Q: The target is the uncharacterized protein slr1764 from Synechocystis sp.

Target sequence: MLSLEKGQSLSLTKPDGSSIQKVRVGLSWDVASIGSNVDLDLFVVHKESKKVAFFNDKTAISGIKLSDDNLTGEGEGDDEFTELDATKTDDGDYYICVNIYDAKSRKQAFNLVNNAKATIYNNETNTALASYSITEDGGQNTGIIVAKLKDVGGSYEFTALGEYIVGDINEIAQVVFRK

Starting minibinder: SEEDRRIRREAERIAEREGSEAAYRYLKANGVLPDAVATIDPERGRARVFVFFALAPGLMLPLELTEEELRRLFEENR

Predicted starting complex, target first:
Amino acid sequence: MLSLEKGQSLSLTKPDGSSIQKVRVGLSWDVASIGSNVDLDLFVVHKESKKVAFFNDKTAISGIKLSDDNLTGEGEGDDEFTELDATKTDDGDYYICVNIYDAKSRKQAFNLVNNAKATIYNNETNTALASYSITEDGGQNTGIIVAKLKDVGGSYEFTALGEYIVGDINEIAQVVFRK
Amino acid sequence: SEEDRRIRREAERIAEREGSEAAYRYLKANGVLPDAVATIDPERGRARVFVFFALAPGLMLPLELTEEELRRLFEENR
Repeated sequence: MLSLEKGQSLSLTKPDGSSIQKVRVGLSWDVASIGSNVDLDLFVVHKESKKVAFFNDKTAISGIKLSDDNLTGEGEGDDEFTELDATKTDDGDYYICVNIYDAKSRKQAFNLVNNAKATIYNNETNTALASYSITEDGGQNTGIIVAKLKDVGGSYEFTALGEYIVGDINEIAQVVFRK
Repeated sequence: SEEDRRIRREAERIAEREGSEAAYRYLKANGVLPDAVATIDPERGRARVFVFFALAPGLMLPLELTEEELRRLFEENR
């Protein structure tokens, strides 16, 4: 599995040069612990349409499917994931984002989160291709724009971003809309 | 399986000693097909190209190739 650094891009194709039509981005993390679980919510923002797929509207973006929320926080592998189907997505930039659920009220921030990692998969074969480990301390930030997937004619380019933000889902989406 | 892990280890040794093209041919000879191609920073100075082989669920091997090697190997497989 390839390791990506912040700012690197990855273009994916099939061996014959045709597009990989289905990809998945999974997120994993460890909580630094303090006795209570930190609830991280994955959401996807499509810059061009200003649509947001999140736990209350998981199918808001054509071709995007979010994993079921919260069944646990437990188990092995990715904690949450999103699937992207290029036969259904419109062109443009899809931002993979995370916020800490109810962070202000719970007094939680990304300094409680360790070993955050994004993994991109060929979802046709369930094969892990590359990962981006977020090594910077999240400090008092409550959200992060982890990565971008750019859809160019049914092909995806993954860019590792790792941009920490103070904000909830709406505030982070507004940042994405202005990019 | 243990055999899939053995094949991956041997392909890794071949890649290190003889290069990625030799490892590609070893994998093909053992019935392992390429799954995906990734290009890191395709528009920056020196792009890096990888071919991924999926040997089993959760068991994958990337091989770094030049663009010329990639074209040659895919032509042989068409």

A: All structures and outcomes here are computed predictions, not laboratory measurements.

Q: The first mutant has isoleucine in place of Val37, methionine in place of Thr39 and lysine in place of Asp41. These residues in the binder's first strand pair backbone to backbone with target Thr13, Ser11 and Ser9, respectively. Is predicted binding enhanced?

A: No, greatly diminished, so the starting design remains the parent. The mutant cannot be placed reliably on the target, leaving no contacts to implicate any one mutation.

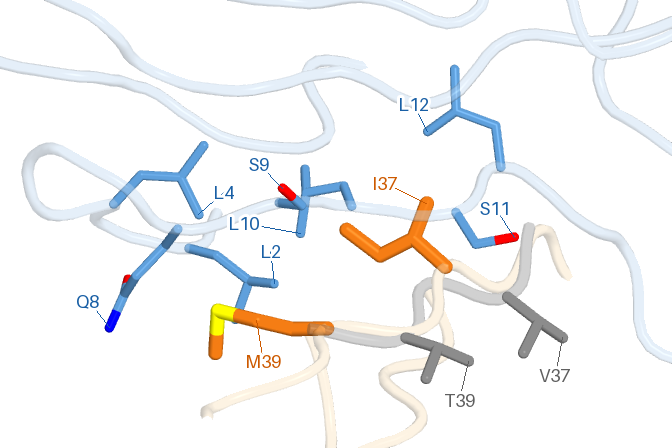
Isoleucine in place of Val37 and methionine in place of Thr39 near target Ser9, Leu10 and Ser11, with old side chains gray, new ones orange and target residues blue. The close-ups each come from a single predicted structure, whose polar contacts are dashed; only those that persist from model to model count as bonds in the text.

Q: Binder Asp35, in the same strand, hydrogen-bonds to target Asn122 and Thr125. Can tyrosine in its place out-bind the parent?

A: No, it probably falls short in the prediction. Tyrosine hydrogen-bonds to target Thr127 and lies against Thr127 and Leu129, which may not repay the lost bonds here.

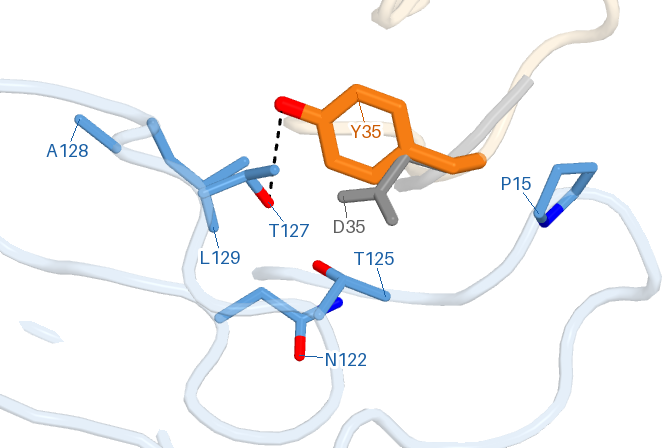
Tyrosine in place of Asp35, near target Asn122, Thr125, Thr127 and Leu129.

Q: How does methionine in place of that hydrogen-bonding Asp35 affect complex formation?

A: It is predicted to be disfavoured, with some doubt. Methionine touches target Thr125 and Thr127 without hydrogen bonds. Binder Pro34 and Ala38 also lose hold of target Pro15 and Leu10, which may contribute.

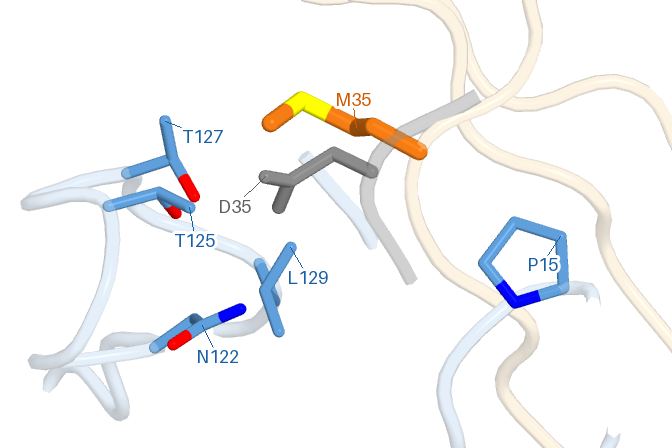
Methionine in place of Asp35, near target Thr125 and Thr127.

Q: Pro34, in a binder loop, rests on target Pro15. Does lysine in its place enhance binding?

A: No, predicted binding is essentially unaltered. The binder shifts, and lysine lies along target Thr125 and Thr127, bonding to the former's backbone. Binder Val37 loses its pairing with target Thr13, so gains and losses may cancel.

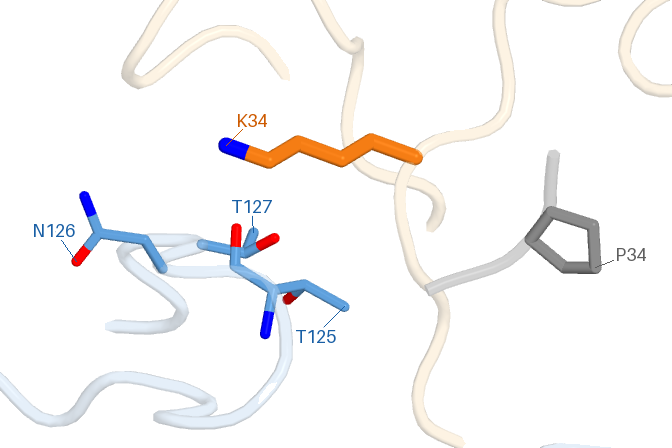
Lysine in place of Pro34, near target Thr125 and Thr127, with the old binder overlaid on the new pose.

Q: Can leucine in place of Asp35, the partner of target Asn122 and Thr125, out-bind the parent?

A: No, the prediction is a tie. Leucine sits against target Thr125 and Thr127, suggesting that a suitably shaped nonpolar side chain can stand in for the hydrogen bonds.

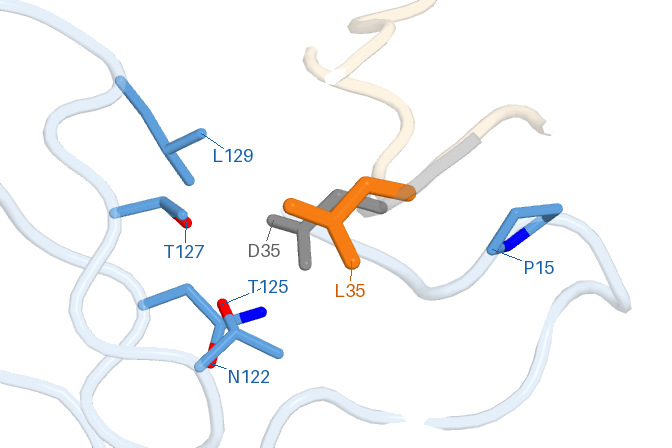
Leucine in place of Asp35, near target Thr125 and Thr127.

Q: What about asparagine in place of Asp35, facing those same polar partners?

A: It is predicted to leave complex formation unaffected. The neutral amide hydrogen-bonds to target Asn122, Thr125 and Thr127, so the negative charge seems dispensable.

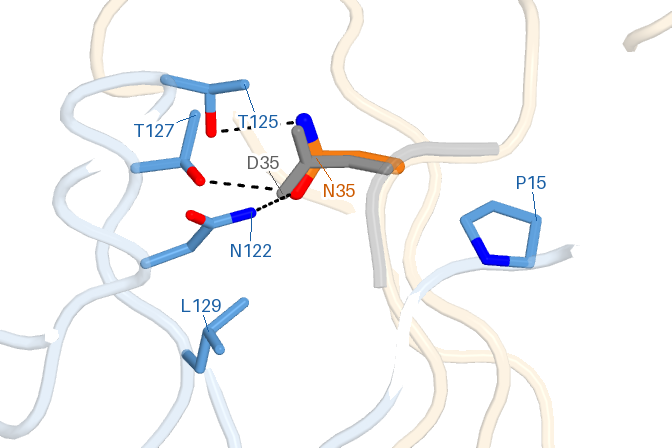
Asparagine in place of Asp35, near target Asn122, Thr125 and Thr127.

Q: Binder Thr39 pairs with target Ser11 through the backbone. Does histidine in its place enhance binding?

A: No, modelled binding is about the same. The pairing survives, as might be expected of a bond that uses no side chain, although binder Asp41 loses some contact with target Gln8 and Ser9.

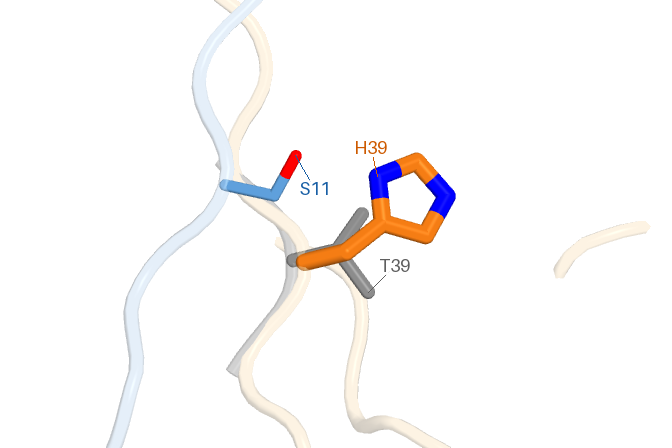
Histidine in place of Thr39, beside target Ser11.

Q: Phe50, in the binder's second strand, touches target Leu2. Can tyrosine in its place out-bind the parent?

A: No, the prediction is that it probably falls short. The ring still meets target Leu2, and binder Asp41 gains a hydrogen bond to target Gln8. These contacts do not explain a decline, though a hydroxyl may suit the nonpolar surroundings poorly.

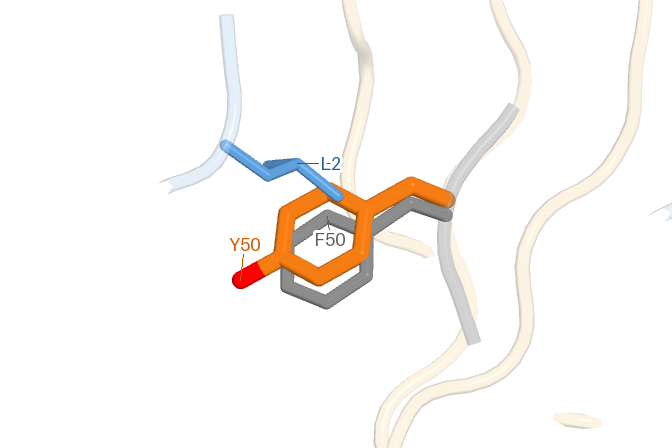
Tyrosine in place of Phe50, beside target Leu2.

Q: Pro62, in the binder's third strand, also touches target Leu2. What is expected from glutamate in its place?

A: Complex formation is predicted to be favoured, and this mutant becomes the parent. Glutamate itself has no consistent target partner. Binder Ala54, Met60 and Phe74 gain contact with target Thr125, Leu2 and Gly17, respectively, while binder Ile40 and Asp41 lose contacts. Proline lacks a backbone amide hydrogen and fits strands awkwardly, so removing it may let the sheet settle better.

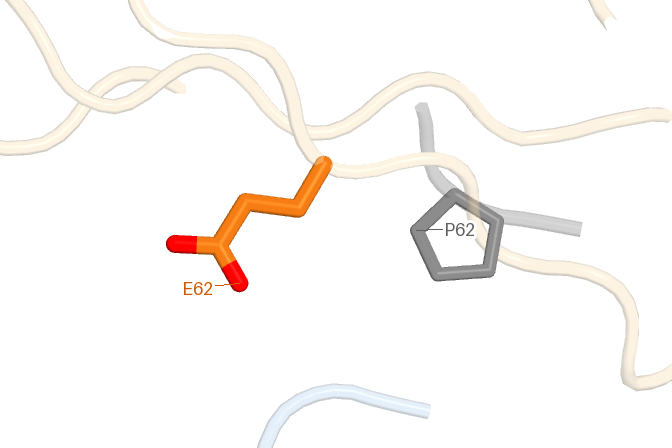
Glutamate in place of Pro62, with the old binder overlaid on the new pose and no target residue near enough to draw.

Q: Now take phenylalanine in place of Asp35, isoleucine in place of Thr39 and leucine in place of Phe74. In this parent, Asp35 bonds to target Asn122, Thr125 and Thr127, binder Thr39 pairs with target Ser11, and Phe74, in the binder's third helix, touches target Asp16 and Gly17. Is binding enhanced?

A: No, predicted binding is greatly diminished, and the parent stays. Phenylalanine meets target Thr127 and Leu129, isoleucine keeps the pairing, and leucine touches target Thr13 and Gly17. Binder Ala36 and Phe52 lose target Leu129, which may be costly, but no single mutation can be blamed.

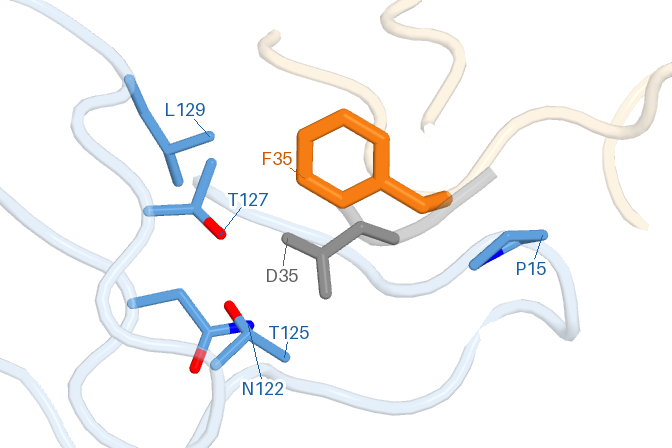
Phenylalanine in place of Asp35, near target Thr125, Thr127 and Leu129.

Q: Can leucine in place of Phe74 alone, at the contact with target Asp16 and Gly17, out-bind the parent?

A: No, it is predicted to tie. Leucine reaches the same residues, suggesting that this target loop does not require an aromatic ring.

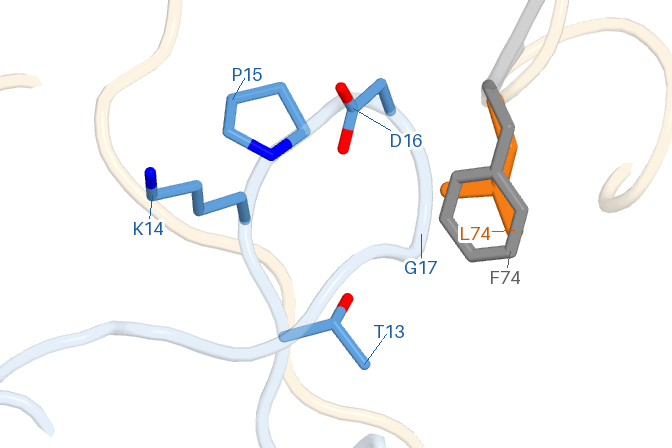
Leucine in place of Phe74, near target Asp16 and Gly17.

Q: And what does arginine in place of Phe74, against that same loop, do to complex formation?

A: It is predicted to be favoured, and arginine is carried forward. It still lies against target Asp16 and Gly17, while binder Val37 gains contact with target Pro15. Its positive charge plausibly complements the aspartate, though no salt bridge is evident.

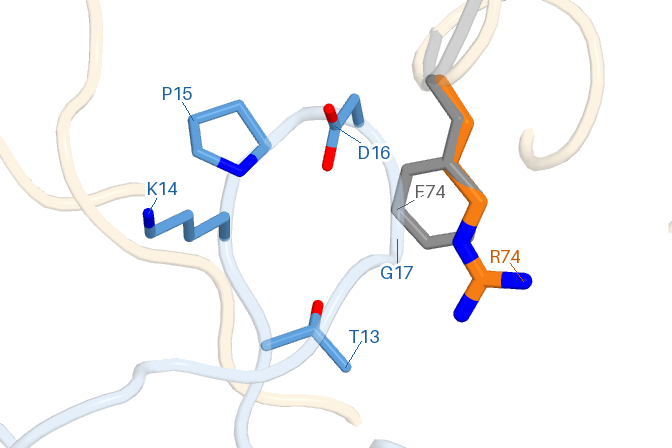
Arginine in place of Phe74, near target Pro15, Asp16 and Gly17.

Q: Consider isoleucine in place of Thr39, arginine in place of Asp41 and aspartate in place of Pro42. Of these first-strand residues, only Thr39 now has a consistent partner, the backbone of target Ser11. Is binding enhanced?

A: Yes, slightly enhanced in the prediction, and all three mutations join the parent. Isoleucine keeps the pairing, and the other two make no lasting target contact. The contacts do not explain the gain, and the credit cannot be divided.

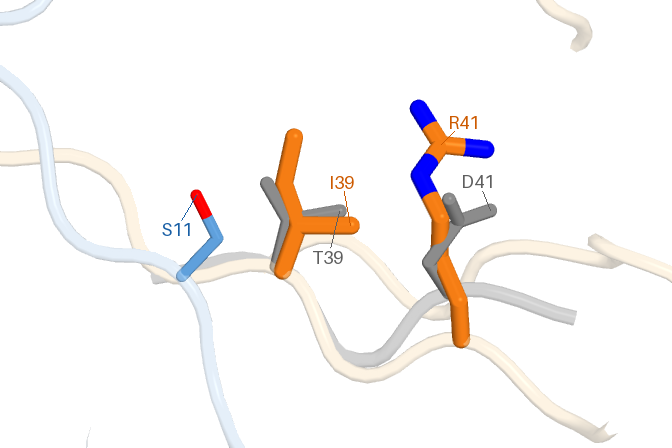
Isoleucine in place of Thr39 and arginine in place of Asp41, with target Ser11.

Q: Binder Ala38, in the first strand, only grazes target Leu2, Leu10, Ser11 and Leu12. Can isoleucine in its place out-bind the parent?

A: No, the computed result is a tie. Isoleucine nestles among target Leu2, Leu10, Leu12 and Leu129, but binder Asp35 loses its bonds to target Asn122 and Thr125. Better packing in one spot may be paid for in another.

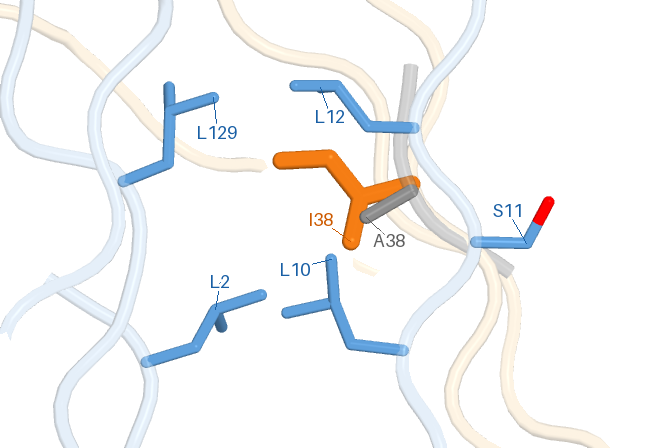
Isoleucine in place of Ala38, among target Leu2, Leu10, Leu12 and Leu129.

Q: Ala54, in the binder's second strand, lightly brushes target Thr125 and Thr127. What is expected from serine in its place?

A: Complex formation is predicted to be slightly disfavoured. Serine stays at the fringe of both threonines without bonding to either, so its hydroxyl may give up water for little return.

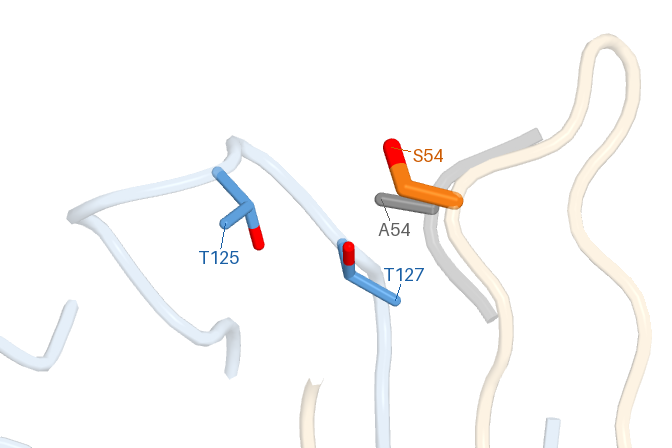
Serine in place of Ala54, near target Thr125 and Thr127.

Q: The parent's Asp35 still hydrogen-bonds to target Asn122, Thr125 and Thr127. Does phenylalanine in its place, as a single mutation, enhance binding?

A: Yes, predicted binding is enhanced, giving a new parent. The ring rests on target Thr127 and Leu129. Further along the strand, binder Ile40 gains target Leu4 and Gln8, and binder Arg41 pairs with the backbone of target Ser9, so the whole strand may sit better. Context seems to matter: this mutation was part of a much poorer triple mutant, and the similar tyrosine probably hurt the starting design.

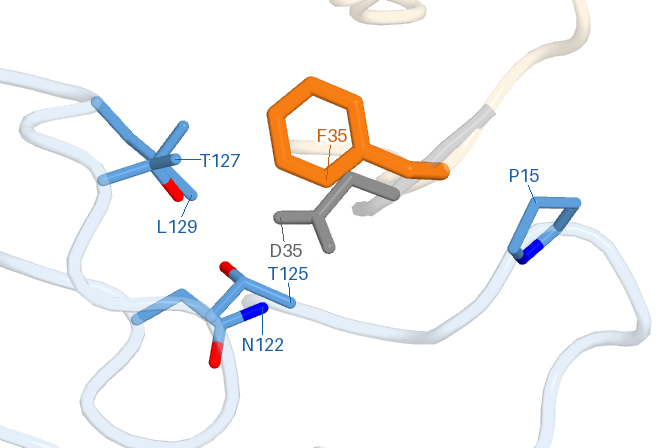
Phenylalanine in place of Asp35, near target Asn122, Thr127 and Leu129.

Q: Binder Ile40 touches target Leu2, Leu4 and Gln8, and binder Phe52 touches target Leu2 and Leu129. Binder Arg74 now bonds to target Thr13 while lying against Asp16 and Gly17. Can a mutant with glutamine in place of Ile40, tyrosine in place of Phe52 and tyrosine in place of Arg74 out-bind the parent?

A: No, it is predicted to fall far short. Glutamine touches target Leu10 instead. Binder Tyr52 keeps target Leu129 and bonds to its backbone but loses target Leu2, while binder Tyr74 keeps the loop contact without the bond to target Thr13. The pairing with target Ser9 also goes. Added polarity around the target's leucines may be responsible, but the mutations' effects cannot be separated.

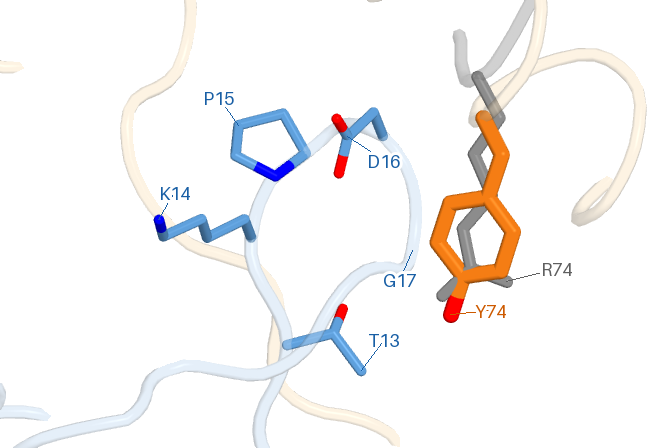
Tyrosine in place of Arg74, near target Thr13, Asp16 and Gly17.

Q: Which design is best overall?

A: The one whose mutations give the binder Phe35, Ile39, Arg41, Asp42, Glu62 and Arg74. It is predicted to bind far better than the starting design, with a confidently modelled interface.

Final sequence: SEEDRRIRREAERIAEREGSEAAYRYLKANGVLPFAVAIIRDERGRARVFVFFALAPGLMLELELTEEELRRLREENR

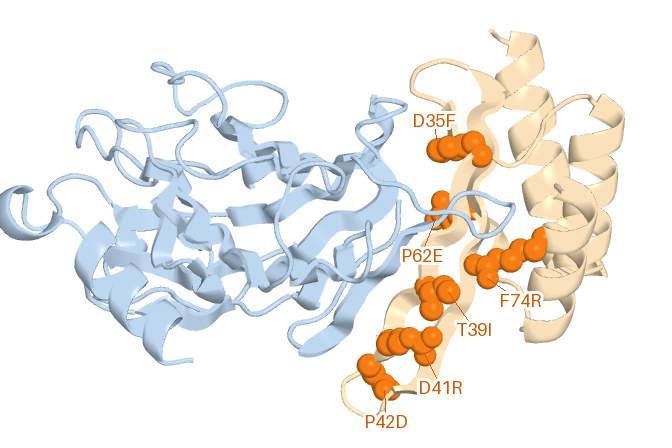
The final complex, with the target pale blue, the binder pale orange and side chains that differ from the start as orange spheres.

Q: What does this target want from a binder?

A: The predictions favour a strand laid alongside the target's own, with binder Val37, Ile39 and Arg41 pairing through the backbone with target Thr13, Ser11 and Ser9. Beside it they favour nonpolar side chains: binder Ile40, Phe50 and Phe52 around target Leu2, and binder Phe35, Phe52 and Met60 against target Leu129. Phenylalanine's advantage at binder position 35 appears only with the other retained mutations present.

At binder position 74, arginine is favoured over phenylalanine or leucine beside target Asp16. At binder position 62, glutamate is favoured over proline, and in the final complex it touches target Leu2 and bonds to the backbone of target Met1.

The predictions lean against adding hydroxyls at binder positions 50 and 54, and strongly against the combination that makes positions 40 and 52 more polar while removing Arg74. Nor do they reward extra contacts as such: a bulkier binder residue 38 brings no gain, perhaps because it unseats its neighbours.